# Side-chain swaps in a minibinder against a Thermomonas GIY-YIG nuclease family protein

Target sequence: MTDGWHLYLLRCRDGSLYAGIATDVERRFRQHAAGTGAKYTRSHPPECVLGSRAYPDRGSALRAECALKRQPKARKLGWLLDGADAAQAGASQPS

Starting binder, 88 residues: QLEDIFVKIMLQLMKKQGINVSEDQVRNFMRNFMKGLSIEDQKLISLDLLQDLVNDFKEQNGIIASKGYSDEELDKLEKELKKAIAAQ

Backbone model:
Amino acid sequence: MTDGWHLYLLRCRDGSLYAGIATDVERRFRQHAAGTGAKYTRSHPPECVLGSRAYPDRGSALRAECALKRQPKARKLGWLLDGADAAQAGASQPS
Amino acid sequence: QLEDIFVKIMLQLMKKQGINVSEDQVRNFMRNFMKGLSIEDQKLISLDLLQDLVNDFKEQNGIIASKGYSDEELDKLEKELKKAIAAQ
Repeated sequence: MTDGWHLYLLRCRDGSLYAGIATDVERRFRQHAAGTGAKYTRSHPPECVLGSRAYPDRGSALRAECALKRQPKARKLGWLLDGADAAQAGASQPS
Repeated sequence: QLEDIFVKIMLQLMKKQGINVSEDQVRNFMRNFMKGLSIEDQKLISLDLLQDLVNDFKEQNGIIASKGYSDEELDKLEKELKKAIAAQ
């Protein structure tokens, strides 16, 4: 049973993205949807979880959250699901 | 020293929701979260995460509170957090 930390990415109803870490992504999503979460998601209601990724510990999850937030919006989901492949795929598409 | 700041902010967040808890309960919770984090990792802890941790604390302890936070309250706490982190 993994009880480690997950990095997750939400799509908000206005099309924006929100990233965070949690031990229970579904519970955290419900908290955001109820308006009891972060300032951002109170004014940008979340619509769904686009994806999540488990990390071995909270430190690695924290560092990954920081790295994800630095990614361009268009690359955030790909980075989350497969950072190395997403970065490599982006480099192979010059248009 | 960052532990003290995080506990202070969590207590302020809980007070805004009308939650009465002992500082020791909150400190033990926060200490458990911070276990194994380097100082550099601790500096990555955001106000958003502290709010999420307050929600986790409430659920673990069966606490139900319906009050939200005003933008002004959150802005003040975020400035306090960032100032304290920068001082490290």

The site ran from target Trp5, Arg58, Leu62 and Arg63, past Tyr18, Arg27 and Arg28, to Lys39 and Arg42. All structures and effects were computed, and none was confirmed by experiment. Each step altered the binder and was compared with the working design, the best so far, which changed only where stated.

## Helix 3 and the loop before helix 5

Step 1, lysine in place of Ile39, left predicted affinity about the same. Neither side chain at this helix 3 position made steady contact with the target.

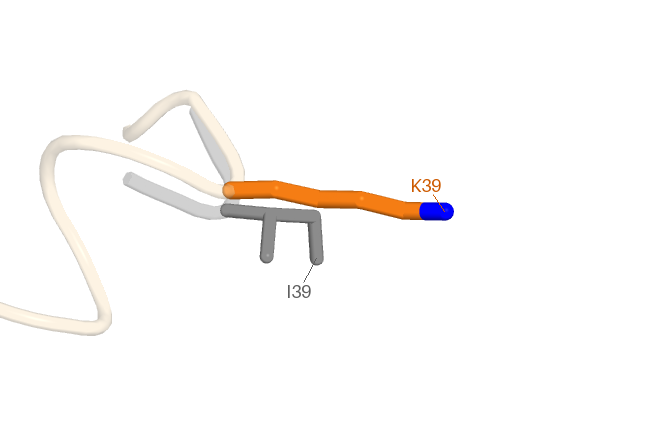
Lysine (new, orange) in place of Ile39 (old, gray), with no target residue (blue in the close-ups) near enough to draw. Only one of the repeated predictions is pictured each time, with dashes for its possible hydrogen bonds; only those that persist from model to model count as bonds in the text.

Step 2 put glutamate in place of Asp41, methionine in place of Gly68 and valine in place of Tyr69, and computed binding went up. The longer Glu41 preserved the salt bridge to target Arg63 while adding packing against that residue and Gly59. Met68 reached target Gly35, and Val69 retained a backbone hydrogen bond to target Arg42. All three swaps entered the working design, their separate contributions unresolved.

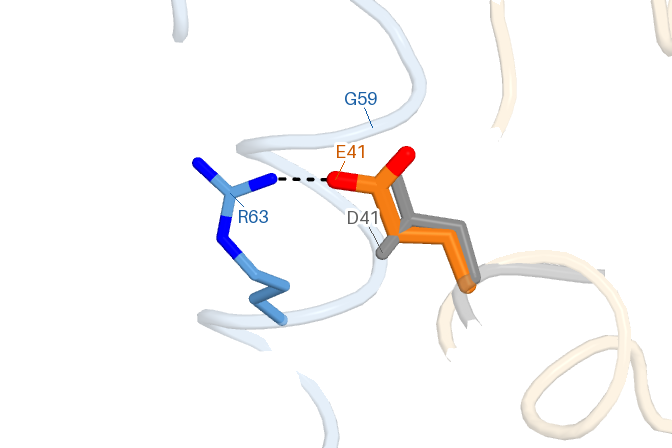
Glutamate in place of Asp41, with target Gly59 and Arg63.

## Helix 4 and the approach to helix 5

With asparagine in place of Leu49 and isoleucine in place of Gln51, step 3 increased predicted affinity. Position 49 traded packing on target Trp5 and Ile21 for a hydrogen bond to Glu65. Position 51 now rested against target Gly37 instead of hydrogen-bonding to its backbone. Either helix 4 swap could have been responsible, and both were carried forward.

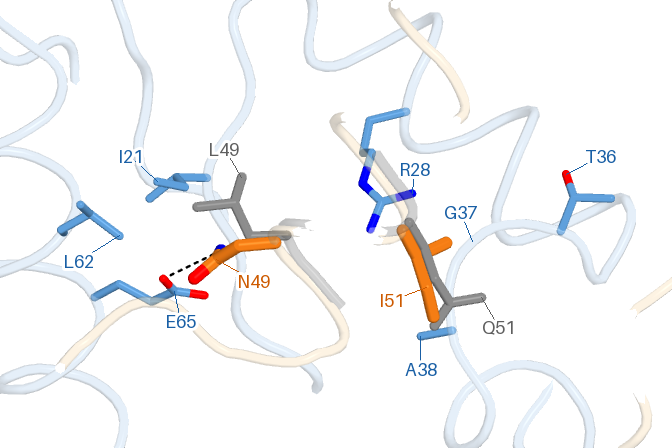
Asparagine in place of Leu49 and isoleucine in place of Gln51, with target Ile21, Gly37 and Glu65.

Glutamate in place of Asp71, in step 4, was expected to hurt. The helix 5 aspartate had packed on target Lys39 and paired with Arg42, whereas glutamate only grazed them. With charge unchanged, the extra length probably misplaced the carboxylate.

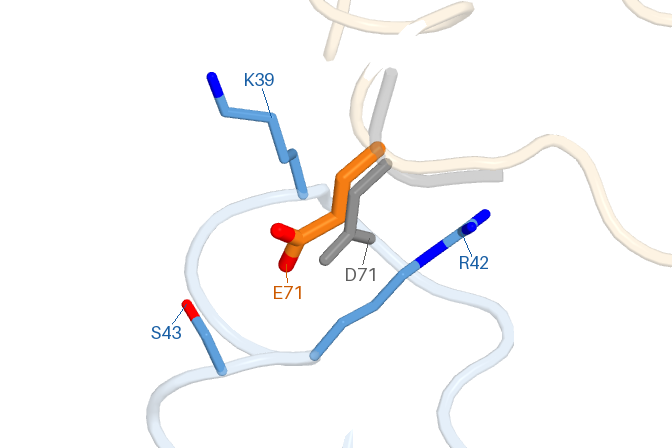
Glutamate in place of Asp71, with target Lys39, Arg42 and Ser43.

Computed binding went down in step 5, with histidine in place of Met68. Packing on target Gly35 disappeared, suggesting that flexible methionine fitted this loop better than a rigid ring.

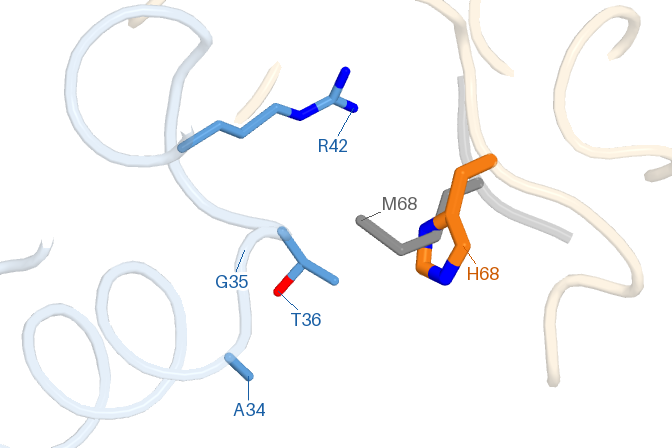
Histidine in place of Met68, with target Gly35, Thr36 and Arg42.

Step 6 combined glutamate in place of Asp48, aspartate in place of Asn55 and asparagine in place of Asp56; predicted affinity decreased sharply. Glu48 still bonded to target Tyr18 and gained a salt bridge to Lys69, but approached the like-charged Glu65. Asp55 exchanged hydrogen bonds to target Gln31 and Thr36 for a salt bridge to Arg28, while Asn56 lost the bridge to Arg27. Repulsion and the lost bridge were both plausible costs.

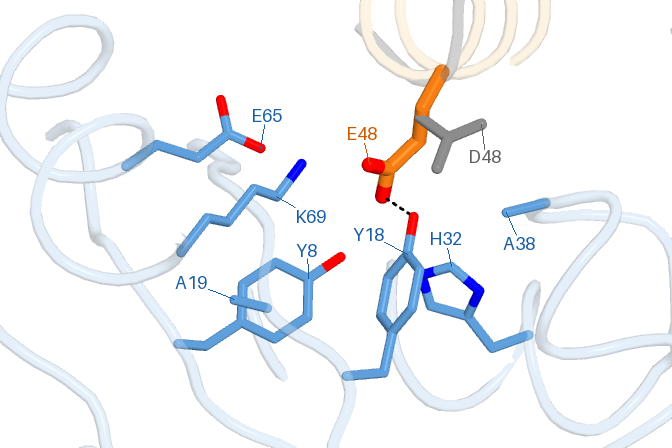
Glutamate in place of Asp48, with target Tyr18, Glu65 and Lys69.

In step 7, alanine in place of Val69 lowered computed binding. The backbone bond to target Arg42 survived, but binder Met68 shifted from target Gly35 to Thr36 and Ala38. Valine may have helped shape the loop.

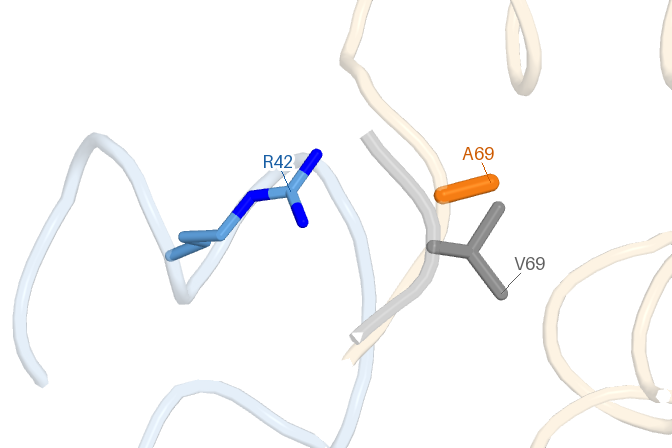
Alanine in place of Val69, with target Arg42.

## Around target Arg58, Leu62 and Tyr18

Step 8, glutamate in place of Phe33 and glutamine in place of Leu44, was expected to hurt greatly. In helix 2, Glu33 formed a salt bridge with target Arg58 but lost the ring's contact with Trp5. In helix 3, Gln44 kept target Cys66 but released Leu62 and Arg63. The new charge pair apparently could not offset the lost nonpolar packing.

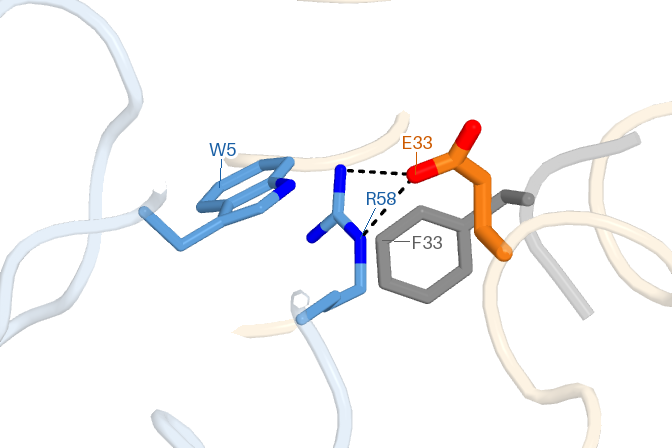
Glutamate in place of Phe33, with target Trp5 and Arg58.

Predicted affinity fell steeply in step 9, which placed alanine in place of Leu37 and lysine in place of Glu59. The loop leucine had covered target Arg58 and Leu62; alanine merely brushed Arg58. Binder Lys59 still lay against target Arg27, but the charge reversal removed their salt bridge. Either loss could have contributed.

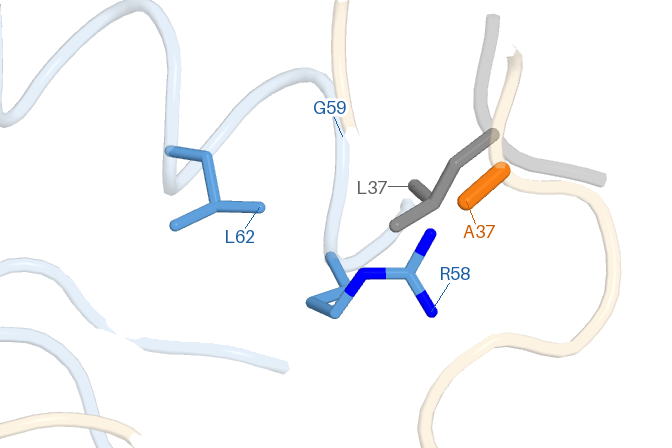
Alanine in place of Leu37, with target Arg58, Gly59 and Leu62.

Phenylalanine in place of Asp48, alone in step 10, sent computed binding far down. Aspartate had hydrogen-bonded to target Tyr18 and, through the backbone, to Arg28. The variant could not be placed reliably, so a poor fit of the bulky, nonpolar ring remained an inference.

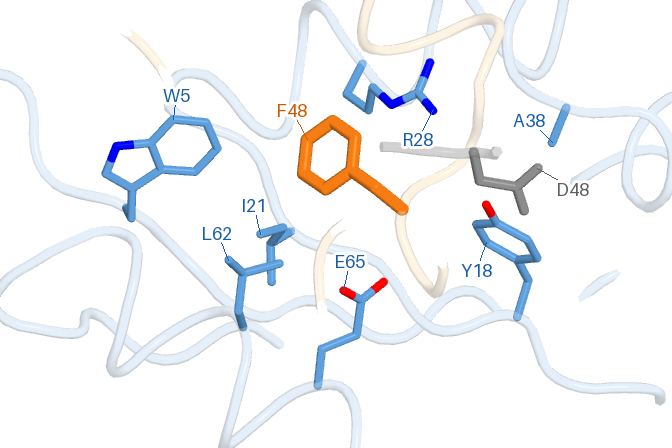
Phenylalanine in place of Asp48, overlaid on the earlier design's pose, with target Tyr18, Arg28 and Glu65.

Step 11 paired glutamine in place of Phe33 with tyrosine in place of Glu41, and predicted affinity decreased. Gln33 lost target Trp5 and scarcely reached Arg58. Tyr41 kept the packing on target Gly59 and Arg63, but offered the arginine a hydrogen bond instead of a salt bridge.

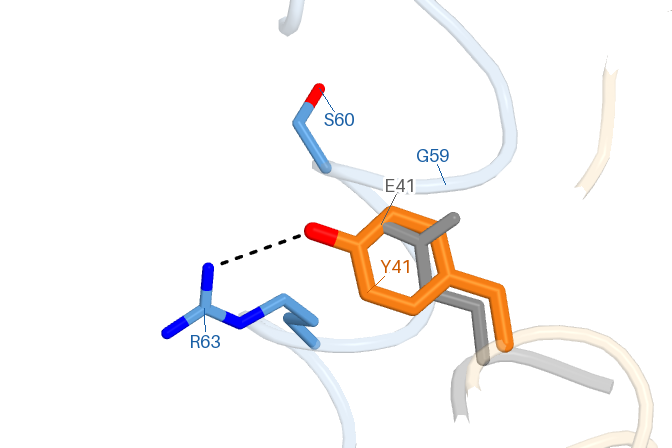
Tyrosine in place of Glu41, with target Gly59, Ser60 and Arg63.

For step 12, leucine in place of Glu41, the drop in computed binding was large. Leucine also packed on target Gly59 and Arg63, yet gave the arginine no polar partner, and binder Leu44 and Ile45 lost packing nearby. Nonpolar bulk alone seemed insufficient here.

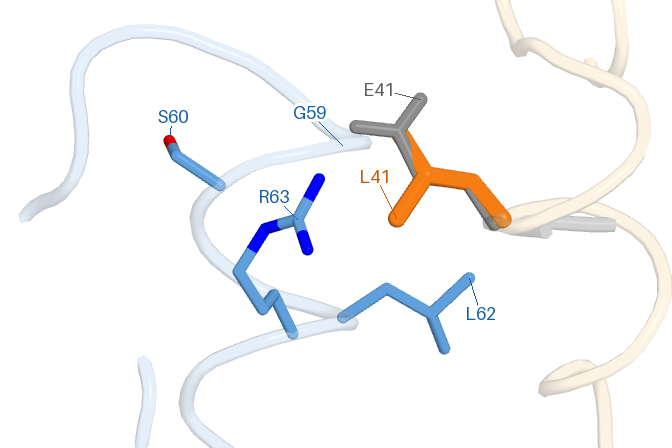
Leucine in place of Glu41, with target Gly59, Leu62 and Arg63.

## Helix 4 and its flanking contacts

Step 13, glycine in place of Asp52, was expected to help. Packing and a salt bridge with target Arg28 were lost, as was binder Glu59's bridge to target Arg27. However, binder Leu53 now met target Trp5, and binder Asn32 regained a backbone bond to target Arg58. Removing the side chain may have let helix 4 settle differently, although glycine usually destabilizes helices. The swap joined the working design.

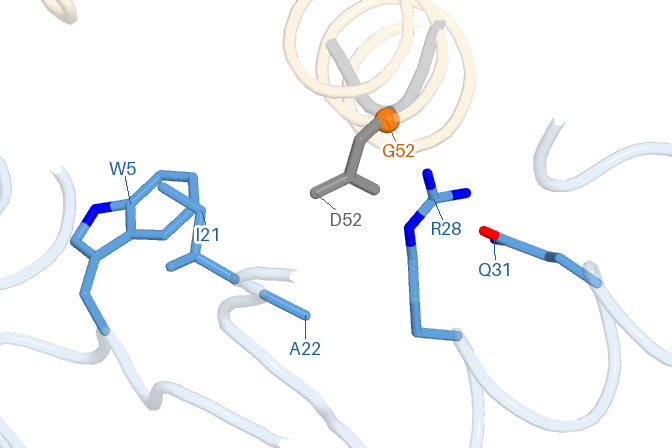
Glycine in place of Asp52, with target Trp5, Arg28 and Gln31.

Leucine in place of Phe33 and asparagine in place of Leu74 greatly decreased predicted affinity in step 14. The phenyl ring had spanned target Trp5, Arg58 and Leu62, while leucine made only slight contact with Arg58. In helix 5, Asn74 gave up packing on target Lys39. Both ends of the interface thus lost nonpolar contact.

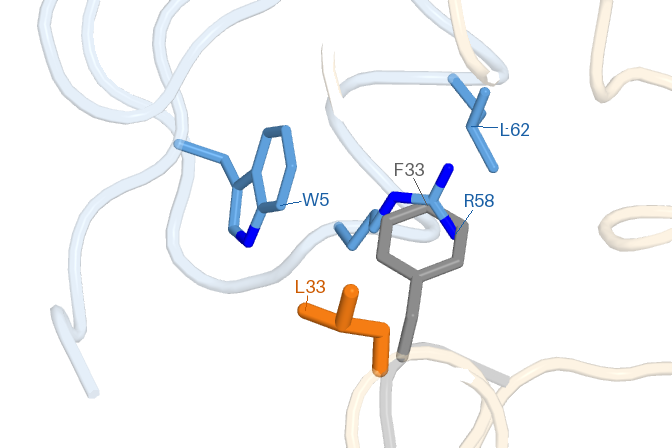
Leucine in place of Phe33, with target Trp5, Arg58 and Leu62.

In step 15, leucine in place of Asn55 made little difference to computed binding. Hydrogen bonds to target Gln31 and the Thr36 backbone gave way to packing on both residues, which apparently compensated.

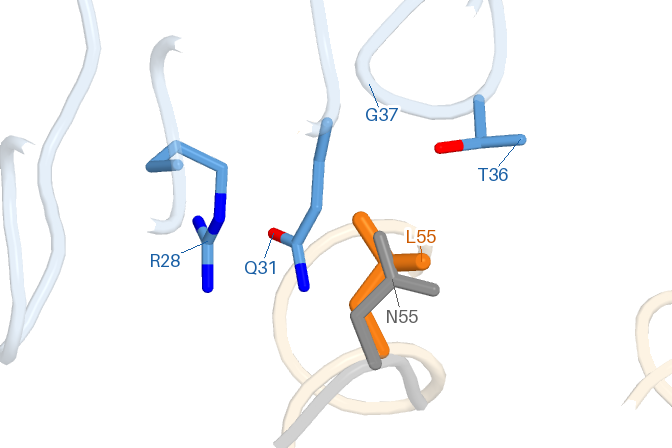
Leucine in place of Asn55, with target Gln31 and Thr36.

Step 16, tyrosine in place of Val69 and glutamate in place of Asp75, was expected to hurt. Tyr69 maintained the backbone bond to target Arg42. Glu75 still paired with target Lys39, but neither it nor binder Asp71 packed on that lysine any longer, perhaps reflecting a looser fit of helix 5.

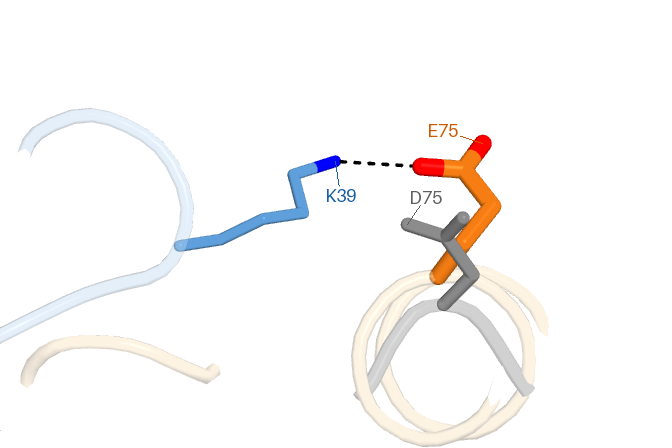
Glutamate in place of Asp75, with target Lys39.

With tyrosine in place of Glu41 and histidine in place of Asn55, computed binding went down in step 17. Tyr41 again reduced the salt bridge with target Arg63 to a hydrogen bond. His55 packed on target Gln31 and Thr36, bonding only to the latter. Since position 55 had tolerated leucine, the lost charge pair was the likelier, though unproven, cause.

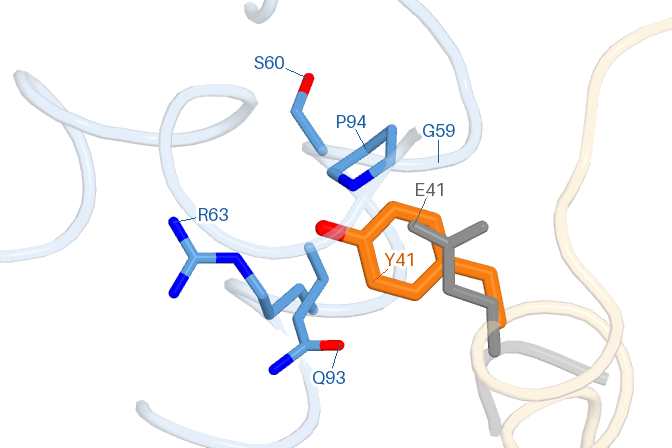
Tyrosine in place of Glu41, with target Gly59 and Arg63.

Step 18 introduced asparagine in place of Leu37 and histidine in place of Ile51, and predicted affinity decreased markedly. Leu37 had packed on target Arg58 and Leu62, whereas Ile51 had by then only skimmed the target. No dependable pose emerged to explain the result.

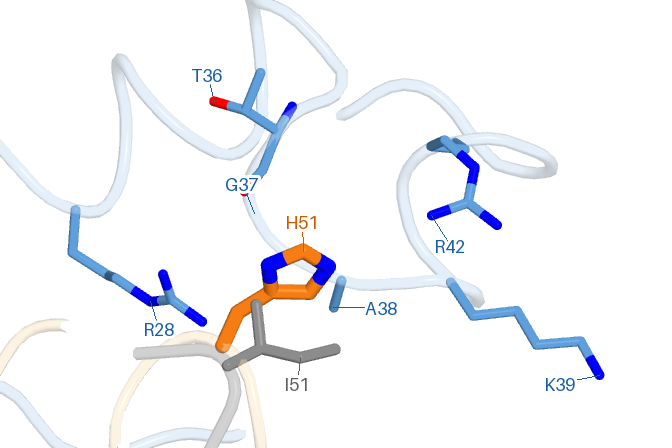
Histidine in place of Ile51, with target Arg28, Thr36, Gly37 and Ala38.

Phenylalanine in place of both Ile45 and Asp48, in step 19, was expected to hurt severely. The original residues had packed on target Leu62 and bonded to Tyr18, respectively. The pose was again uncertain, and because Phe48 alone had a similar effect, Phe45 could not be judged.

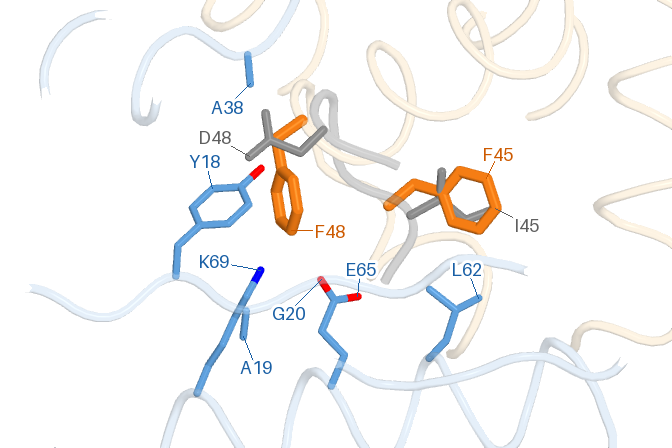
Phenylalanine in place of Ile45 and Asp48, with target Tyr18, Leu62 and Glu65.

## The complete interface

The best design came from step 13 and carried Glu41, Asn49, Ile51, Gly52, Met68 and Val69. Its interface was modelled confidently, and its predicted affinity was far above that of the start.

Final binder sequence: QLEDIFVKIMLQLMKKQGINVSEDQVRNFMRNFMKGLSIEEQKLISLDNLIGLVNDFKEQNGIIASKMVSDEELDKLEKELKKAIAAQ

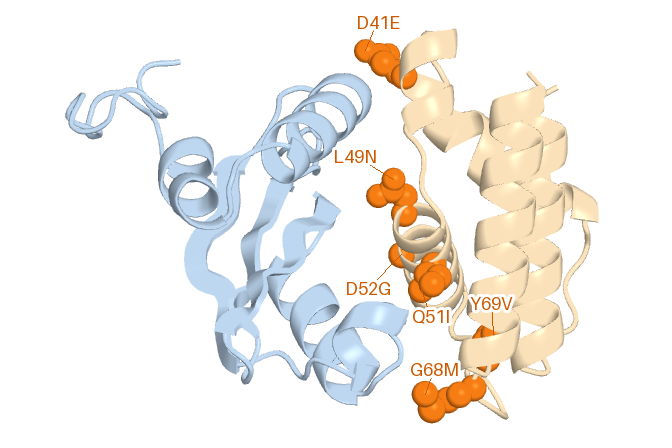
The final complex, with the target pale blue, the binder pale orange and side chains differing from the start as orange spheres.

The predictions favored nonpolar packing around target Trp5, Arg58 and Leu62, supplied by binder Phe33, Leu37, Leu44 and Ile45. Smaller or polar replacements at binder positions 33, 37 and 44 fared poorly, though always alongside other swaps. Acids were preferred at particular sites: binder Glu41 against target Arg63, Asp48 against Tyr18, and Asp71 against Lys39 and Arg42. In the binder's loop, methionine suited position 68 and valine position 69, while position 55 accepted either asparagine or leucine.

The predictions argued against leucine at binder position 41, phenylalanine at 48 and a longer acid at 71. They also discouraged preserving every salt bridge on this arginine-rich surface, since glycine was favored over aspartate at binder position 52.